The target was YcgL domain-containing protein CS022_00620, from Gammaproteobacteria.

Target sequence: MFCAIYKSSKKDGMYLYVKNKDDFSDVPEVLLSNFGKPQFAMMLNLAKREKLAVVDIEKVRQSLDEEGFFLQMPPLPDQTLAHIRAQNTKL

Starting nanobody, numbered sequentially along the chain: QLQLVESGGGLVQAGGSLRLSCTASGSTSRMGWFRQGPGKEREFVAYIIRLQGLTYYADSVKGRFTISRDNAKNTLYLQMNSLKSEDTAVYYCAAKAPGPGRPQVWGKGTRVTVSS

Co-folded model of the target and the binder:
Amino acid sequence: MFCAIYKSSKKDGMYLYVKNKDDFSDVPEVLLSNFGKPQFAMMLNLAKREKLAVVDIEKVRQSLDEEGFFLQMPPLPDQTLAHIRAQNTKL
Amino acid sequence: QLQLVESGGGLVQAGGSLRLSCTASGSTSRMGWFRQGPGKEREFVAYIIRLQGLTYYADSVKGRFTISRDNAKNTLYLQMNSLKSEDTAVYYCAAKAPGPGRPQVWGKGTRVTVSS
Repeated sequence: MFCAIYKSSKKDGMYLYVKNKDDFSDVPEVLLSNFGKPQFAMMLNLAKREKLAVVDIEKVRQSLDEEGFFLQMPPLPDQTLAHIRAQNTKL
Repeated sequence: QLQLVESGGGLVQAGGSLRLSCTASGSTSRMGWFRQGPGKEREFVAYIIRLQGLTYYADSVKGRFTISRDNAKNTLYLQMNSLKSEDTAVYYCAAKAPGPGRPQVWGKGTRVTVSS
């Protein structure tokens, strides 16, 4: 299974996966409006089964099969580490 | 064929609240609410995506309406708070069965009337 991956023009770290390059027909209009103009990043062959850095590849496959797209959100920062760094800076 | 049955519409005073329900006859991938006010075109209200739990709202209802779903019951909800006369409309449930390219299916609608 191949998919096309697009970077968001409006929201850093947000990516949109679709089954066919340049085919967003299964993506809700309101999602595309919030996503901005898609900027093509790469084609990916999901059949080779590699671990993706920030997403579960099985969730990507399932979402493409069920919805026709997958929306990758940026990872949440570790609030514990961010809090410790801020306090250490003040000390 | 996927069938949708809405309920919960009625007459409510401005500032009041109402909860709409929509029960699907089978599995759905995404579900949402649309509405059609008197003399107006049907407009998007809210969407929810099953697998990722993504929600989207029209600007006119954001902060006042909350969409949710109970996957075990195949049921979609719309909690409507701080209702305005402009919210008067027939509210339609919409859904798609799992799989890309599936047609969107509509319920028959439930009428909401907000009196001032």

Every structure here was modelled, and every binding outcome is a prediction drawn from those models rather than a measurement.

The first trial made the change L51Y, replacing a binder leucine that rested against the target's helical residues Q62, S63 and E66. Predicted affinity was lower, so the starting design remained the running best. The nanobody shifted, and the tyrosine kept only the contact with Q62. With its neighbours as they were, the larger ring probably could not settle where the leucine had.

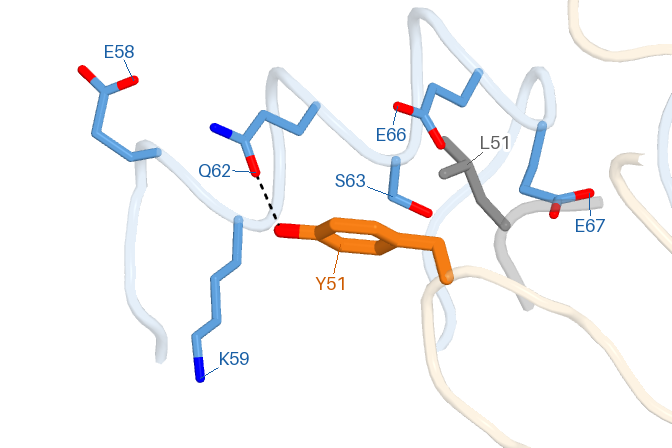
L51Y, with the old side chain in gray, the new one in orange, and target residues including Q62, S63 and E66 in blue. The close-ups each come from a single predicted structure, whose polar contacts are dashed; the description keeps to bonds found in a majority of the models.

Next came R30S with Q104I. The binder's R30 lay against target P28, hydrogen-bonded to the backbones of D26 and E67, and formed a salt bridge with E67, while Q104 had no steady contact. The pair was predicted to impair binding and was dropped. Serine made a hydrogen bond to E67 but lost arginine's other interactions, and several contacts elsewhere rearranged. I104 found no steady partner either, making the loss of arginine's reach and charge the likelier cause.

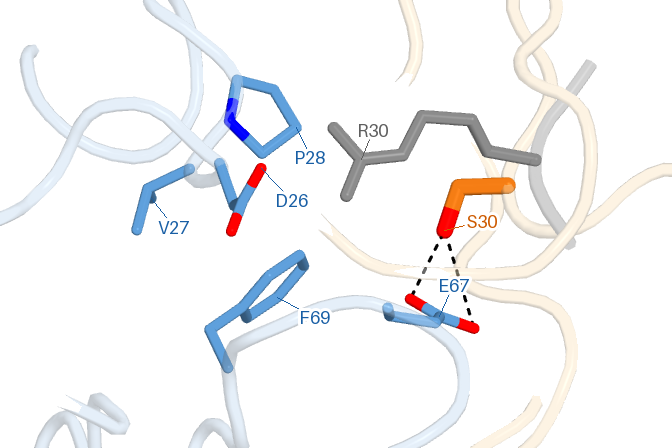
R30S beside target residues D26, P28, E67 and F69.

R30M alone replaced the same arginine, with its backbone hydrogen bonds and its salt bridge to target E67. The modelled interface deteriorated, and the running best stood. Methionine lay against target P28 and F69, and binder L51 gained contact with E67, but binder S29 and Q52 stopped nestling against E66 and L71, respectively. In this setting, nonpolar contact apparently did not repay the lost polar interactions.

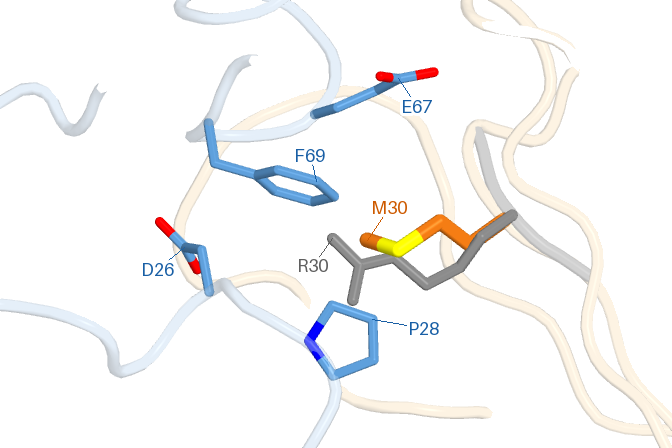
R30M near target D26, P28, E67 and F69, with the old binder laid onto the new pose.

S29K put a long, positive side chain in place of a small serine that touched target E66. The predicted effect was negative, and serine stayed. Lysine might seem a natural partner for glutamate, but the variant could not be placed reliably on the target, so its contacts offered no explanation.

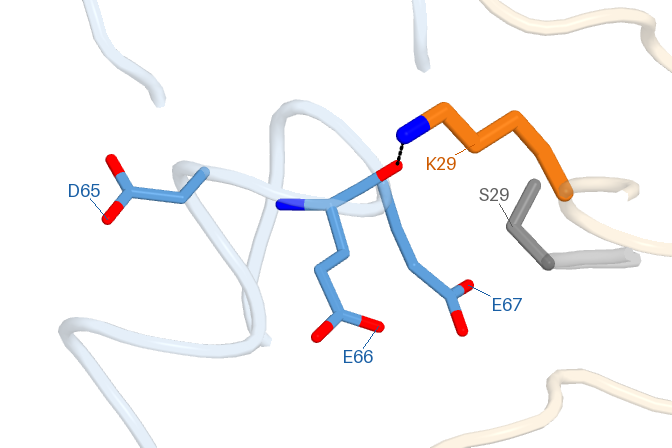
S29K beside target residues D65, E66 and E67.

The following trial combined R50I and L51Y. The binder's R50 formed a salt bridge with target E66, while L51 leaned on Q62, S63 and E66. Together the changes were predicted to improve binding, and both entered the running best. Y51 now lay along target K59, Q62, S63 and E67. The backbones of binder residues 50, 51 and 52 all hydrogen-bonded to E67, as did the Q52 side chain, while both R50's and R30's salt bridges were gone.

The binder loop seemed to have reorganized around E67, whose carboxylate is well suited to accepting hydrogen bonds from backbone amides. Since L51Y alone had been unfavourable, R50I evidently mattered, perhaps by letting the ring settle, though it was not tested separately.

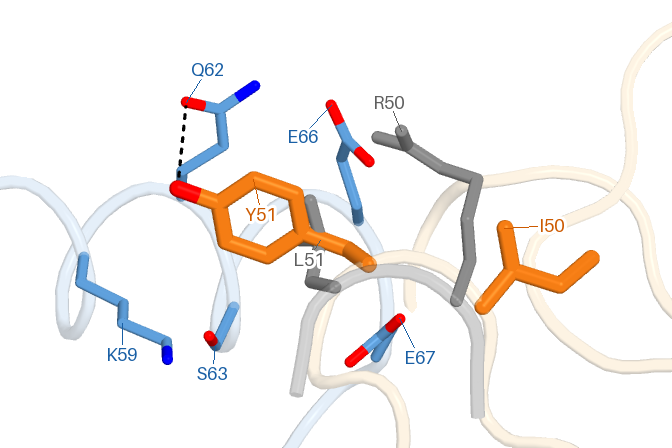
R50I and L51Y with target residues K59, Q62, S63, E66 and E67.

Y51H and Q52M altered that same loop. Y51 lay along the target helix, while Q52 touched target S63 and F70 and hydrogen-bonded to E67 and the backbones of F69 and L71. Predicted affinity was far lower, and neither change was kept. No dependable pose emerged. Methionine cannot reproduce glutamine's hydrogen bonding, and histidine offers less surface than tyrosine, so either could have contributed.

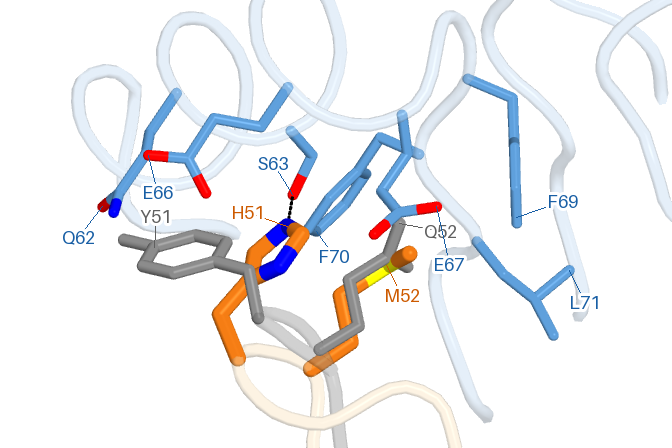
Y51H and Q52M among target residues including Q62, S63, E67, F69 and L71.

R30V was then paired with Q52F. R30 still touched target P28 and bonded to the D26 and E67 backbones, while Q52 linked target E67 to the backbones of F69 and L71. The combination was predicted to be very damaging and was discarded. Its binding position was uncertain, but both replacements removed side-chain hydrogen bonding, and a phenyl ring may have crowded the glutamine's site.

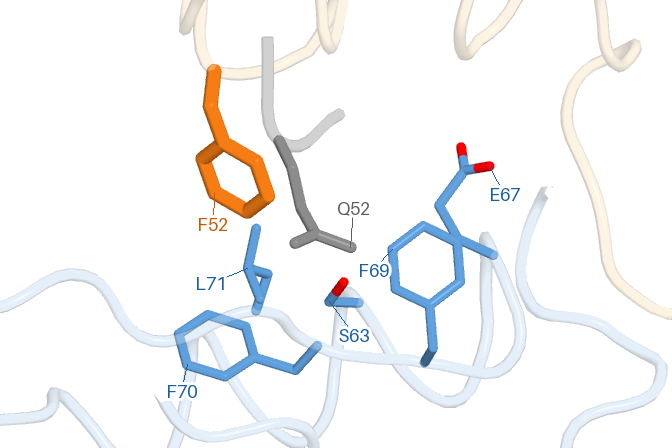
Q52F beside target residues S63, E67, F69, F70 and L71.

R30M returned, this time with T55I. The arginine contacted target D26, P28 and E67, and the threonine had no steady partner. The modelled interface improved, making this double change the running best. M30 nestled against target P28, E67 and F69, I55 grazed T89 and K90, and binder Y56 gained a contact with target N34. Arginine may have been cheaper to replace now that its salt bridge was gone and the loop at 50 to 52 held E67. T55I could also have helped, so the credit could not be divided.

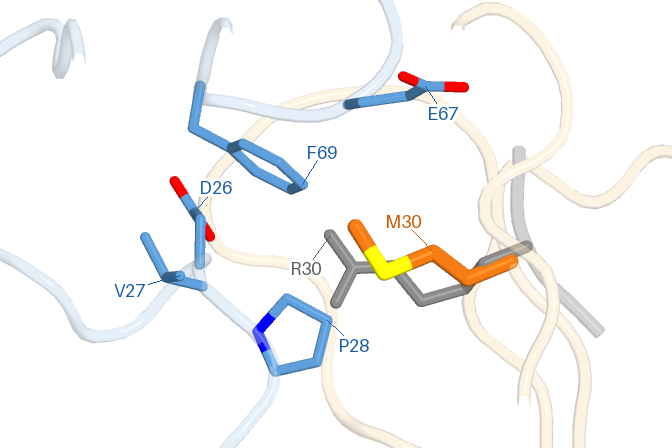
R30M with target residues D26, V27, P28, E67 and F69.

I50K and K96N came next. I50 bonded to target E67 through its backbone, and K96 only brushed S25 and D26. The predicted effect was strongly negative, leaving the running best unchanged. The model gave no trustworthy placement. A lysine at 50 might have disturbed the loop's arrangement around E67, or K96 might have mattered more than its faint contacts suggested.

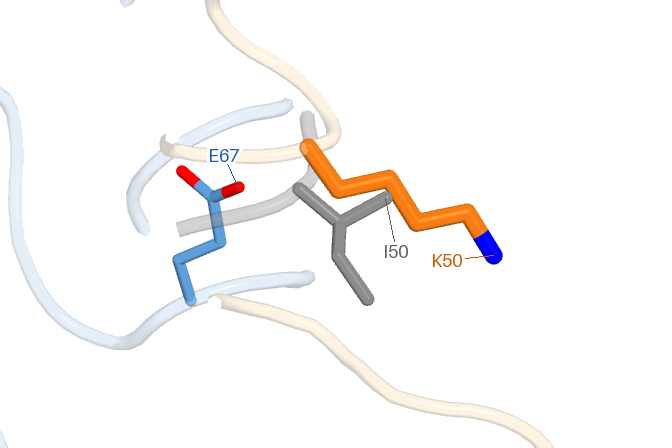
I50K beside target residue E67.

Q52V, on its own, replaced the glutamine that touched target S63 and F70 and hydrogen-bonded to E67, F69 and L71. It was predicted to impair binding severely and was not carried forward. Although there was no reliable complex to inspect, valine is short, branched and unable to form side-chain hydrogen bonds. Alongside the methionine and phenylalanine variants, this suggested that the site needed glutamine's reach and polar tip.

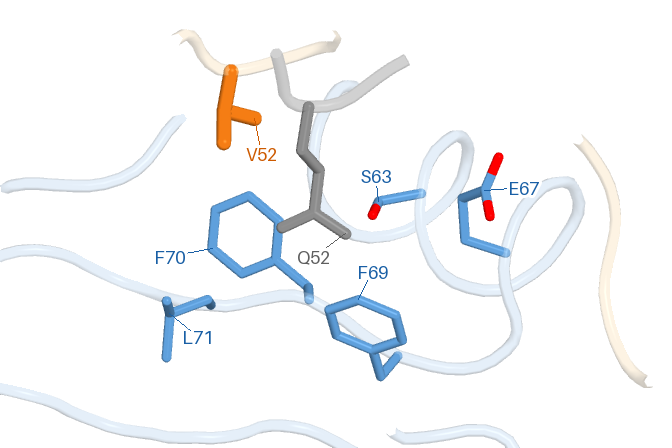
Q52V with target residues S63, E67, F69, F70 and L71.

L54D swapped a binder leucine that rested on the target's strand residue L71 for aspartate. The modelled interface deteriorated sharply, so leucine stayed. The variant had no well-defined pose. A likely reason was that a charged group made a poor partner for L71's hydrocarbon side chain, especially at a site already rich in acidic residues.

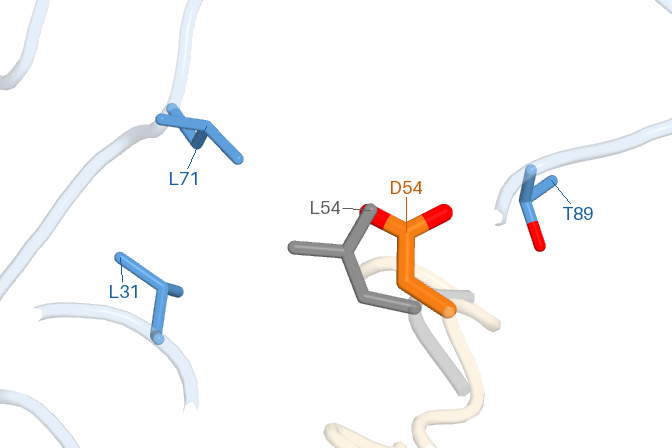
L54D near target L31, L71 and T89, with the variant laid onto the earlier design's pose.

I50Y and G101A changed two binder residues that hydrogen-bonded through their backbones, I50 to target E67 and G101 to target D26. Predicted affinity was much lower, and the pair was set aside. Y50 kept the bond to E67, but A101 lost its bond and only skimmed D26. Glycine may have allowed a backbone shape or close approach that alanine could not, although a cost from the bulky tyrosine could not be excluded.

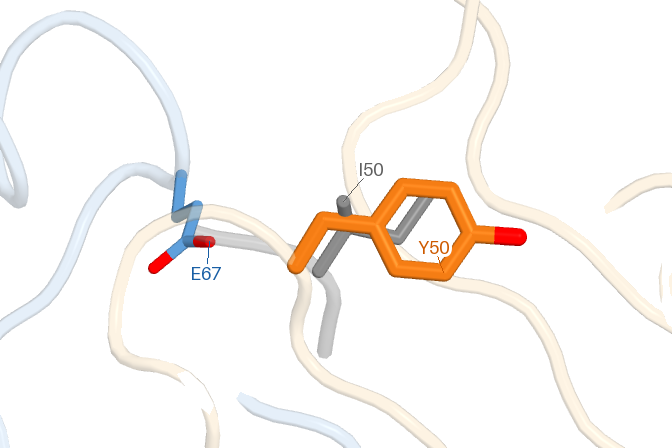
I50Y next to target residue E67.

Y47I replaced a binder tyrosine that sat against P28 in a target loop. The change was predicted to be advantageous and joined the running best. Isoleucine kept the P28 contact, while binder M30 lost touch with target E67 and F69. The contacts did not explain the gain, though a compact aliphatic side chain may simply have fitted better beside the proline.

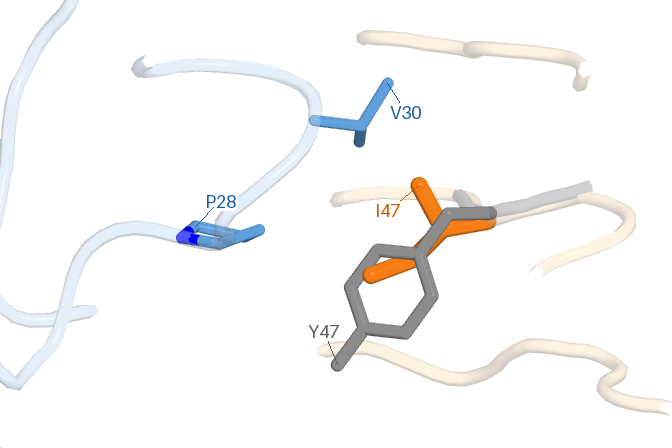
Y47I beside target residues P28 and V30.

M30Y and I47A then enlarged one binder side chain touching target P28 and shrank another. The predicted effect was heavily negative, and both were dropped. The nanobody could not be positioned with confidence. Tyrosine may have been too bulky at 30, alanine too short at 47, or both.

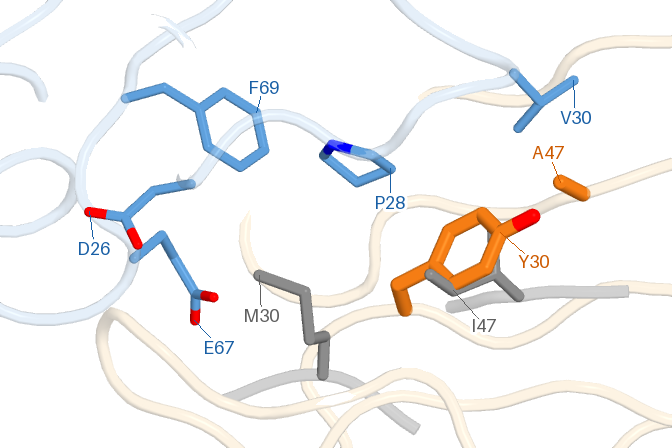
M30Y and I47A with target residues D26, P28, V30, E67 and F69.

K96Y put an aromatic ring in place of the lysine that lightly touched target S25 and D26. This was predicted to be highly damaging, and lysine was retained. Y96 reached target P28, but the pose shifted. Despite new nonpolar contacts from binder M30 and I49, binder G99 and G101 lost their hydrogen bonds to target E66 and D26, and binder R102 came close to the likewise positive target K19. The added contact probably cost more than it returned by displacing this loop.

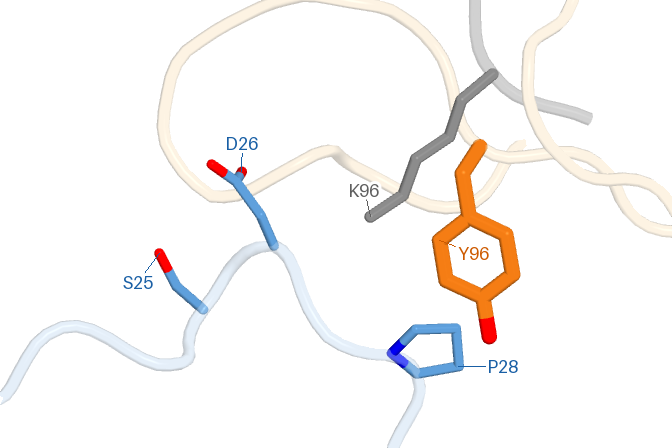
K96Y near target residues S25, D26 and P28.

S29Y and M30Y introduced adjacent tyrosines where serine had grazed target E66 and E67 and methionine had rested on P28. Predicted affinity fell steeply, and the running best held. No credible pose was found. Crowding was a plausible cause, in line with the other variants carrying a larger residue at 29 or tyrosine at 30, but neither change was isolated.

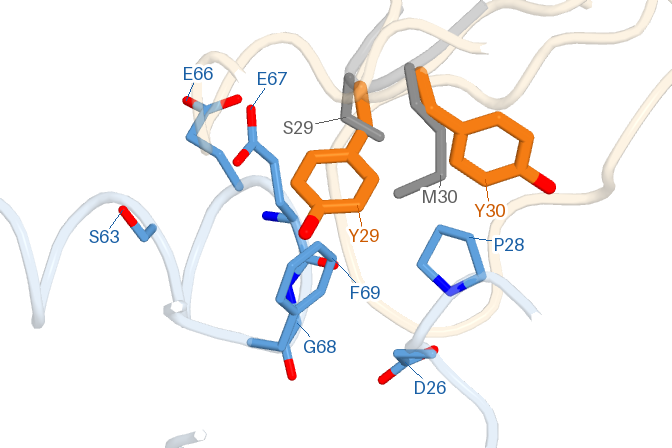
S29Y and M30Y near target residues including D26, P28, E66 and E67, with the variant laid onto the earlier design's pose.

The best design overall was the one reached with Y47I, carrying R30M, Y47I, R50I, L51Y and T55I. It was predicted to bind far better than the starting nanobody, and its interface was modelled with confidence.

Final sequence: QLQLVESGGGLVQAGGSLRLSCTASGSTSMMGWFRQGPGKEREFVAIIIIYQGLIYYADSVKGRFTISRDNAKNTLYLQMNSLKSEDTAVYYCAAKAPGPGRPQVWGKGTRVTVSS

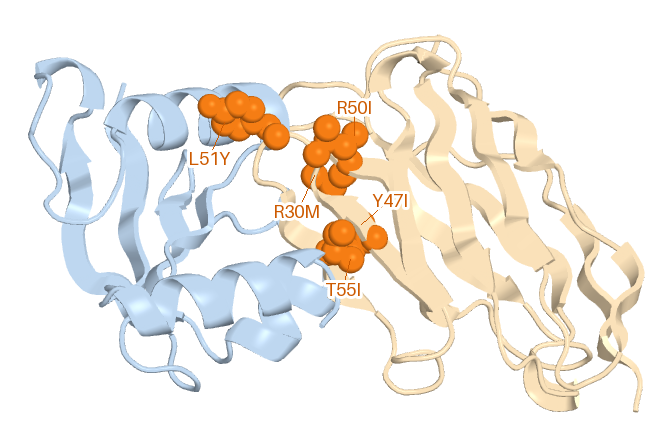
The whole final complex, with the target in pale blue, the binder in pale orange, and side chains that differ from the start as orange spheres.

Against this target, the predictions favoured a binder that held target E67 with backbone hydrogen bonds from positions 50 to 52. Isoleucine at 50 together with tyrosine at 51 supported that arrangement, laying the ring along the target helix, and glutamine at 52 extended the network to the target backbone at F69 and L71. Although the site was acidic, the starting salt bridges were dispensable in this arrangement.

Around that centre, the models preferred medium-sized nonpolar side chains at binder positions 30 and 47 against target P28, with methionine at 30 favoured only after the loop changes and alongside T55I. They also preferred leucine to aspartate at 54, against target L71. Binder F44, I49, Y56 and P100 supplied further contacts but were never varied, while G99 and G101 hydrogen-bonded through their backbones to target E66 and D26.

The predictions argued against nonpolar replacements for binder Q52, a negative charge at 54, lysine at 29 and tyrosine at 96. More tentatively, since the evidence came from paired changes, they also disfavoured tyrosine at 29 or 30, alanine at 47 or 101, lysine or tyrosine at 50, and histidine at 51.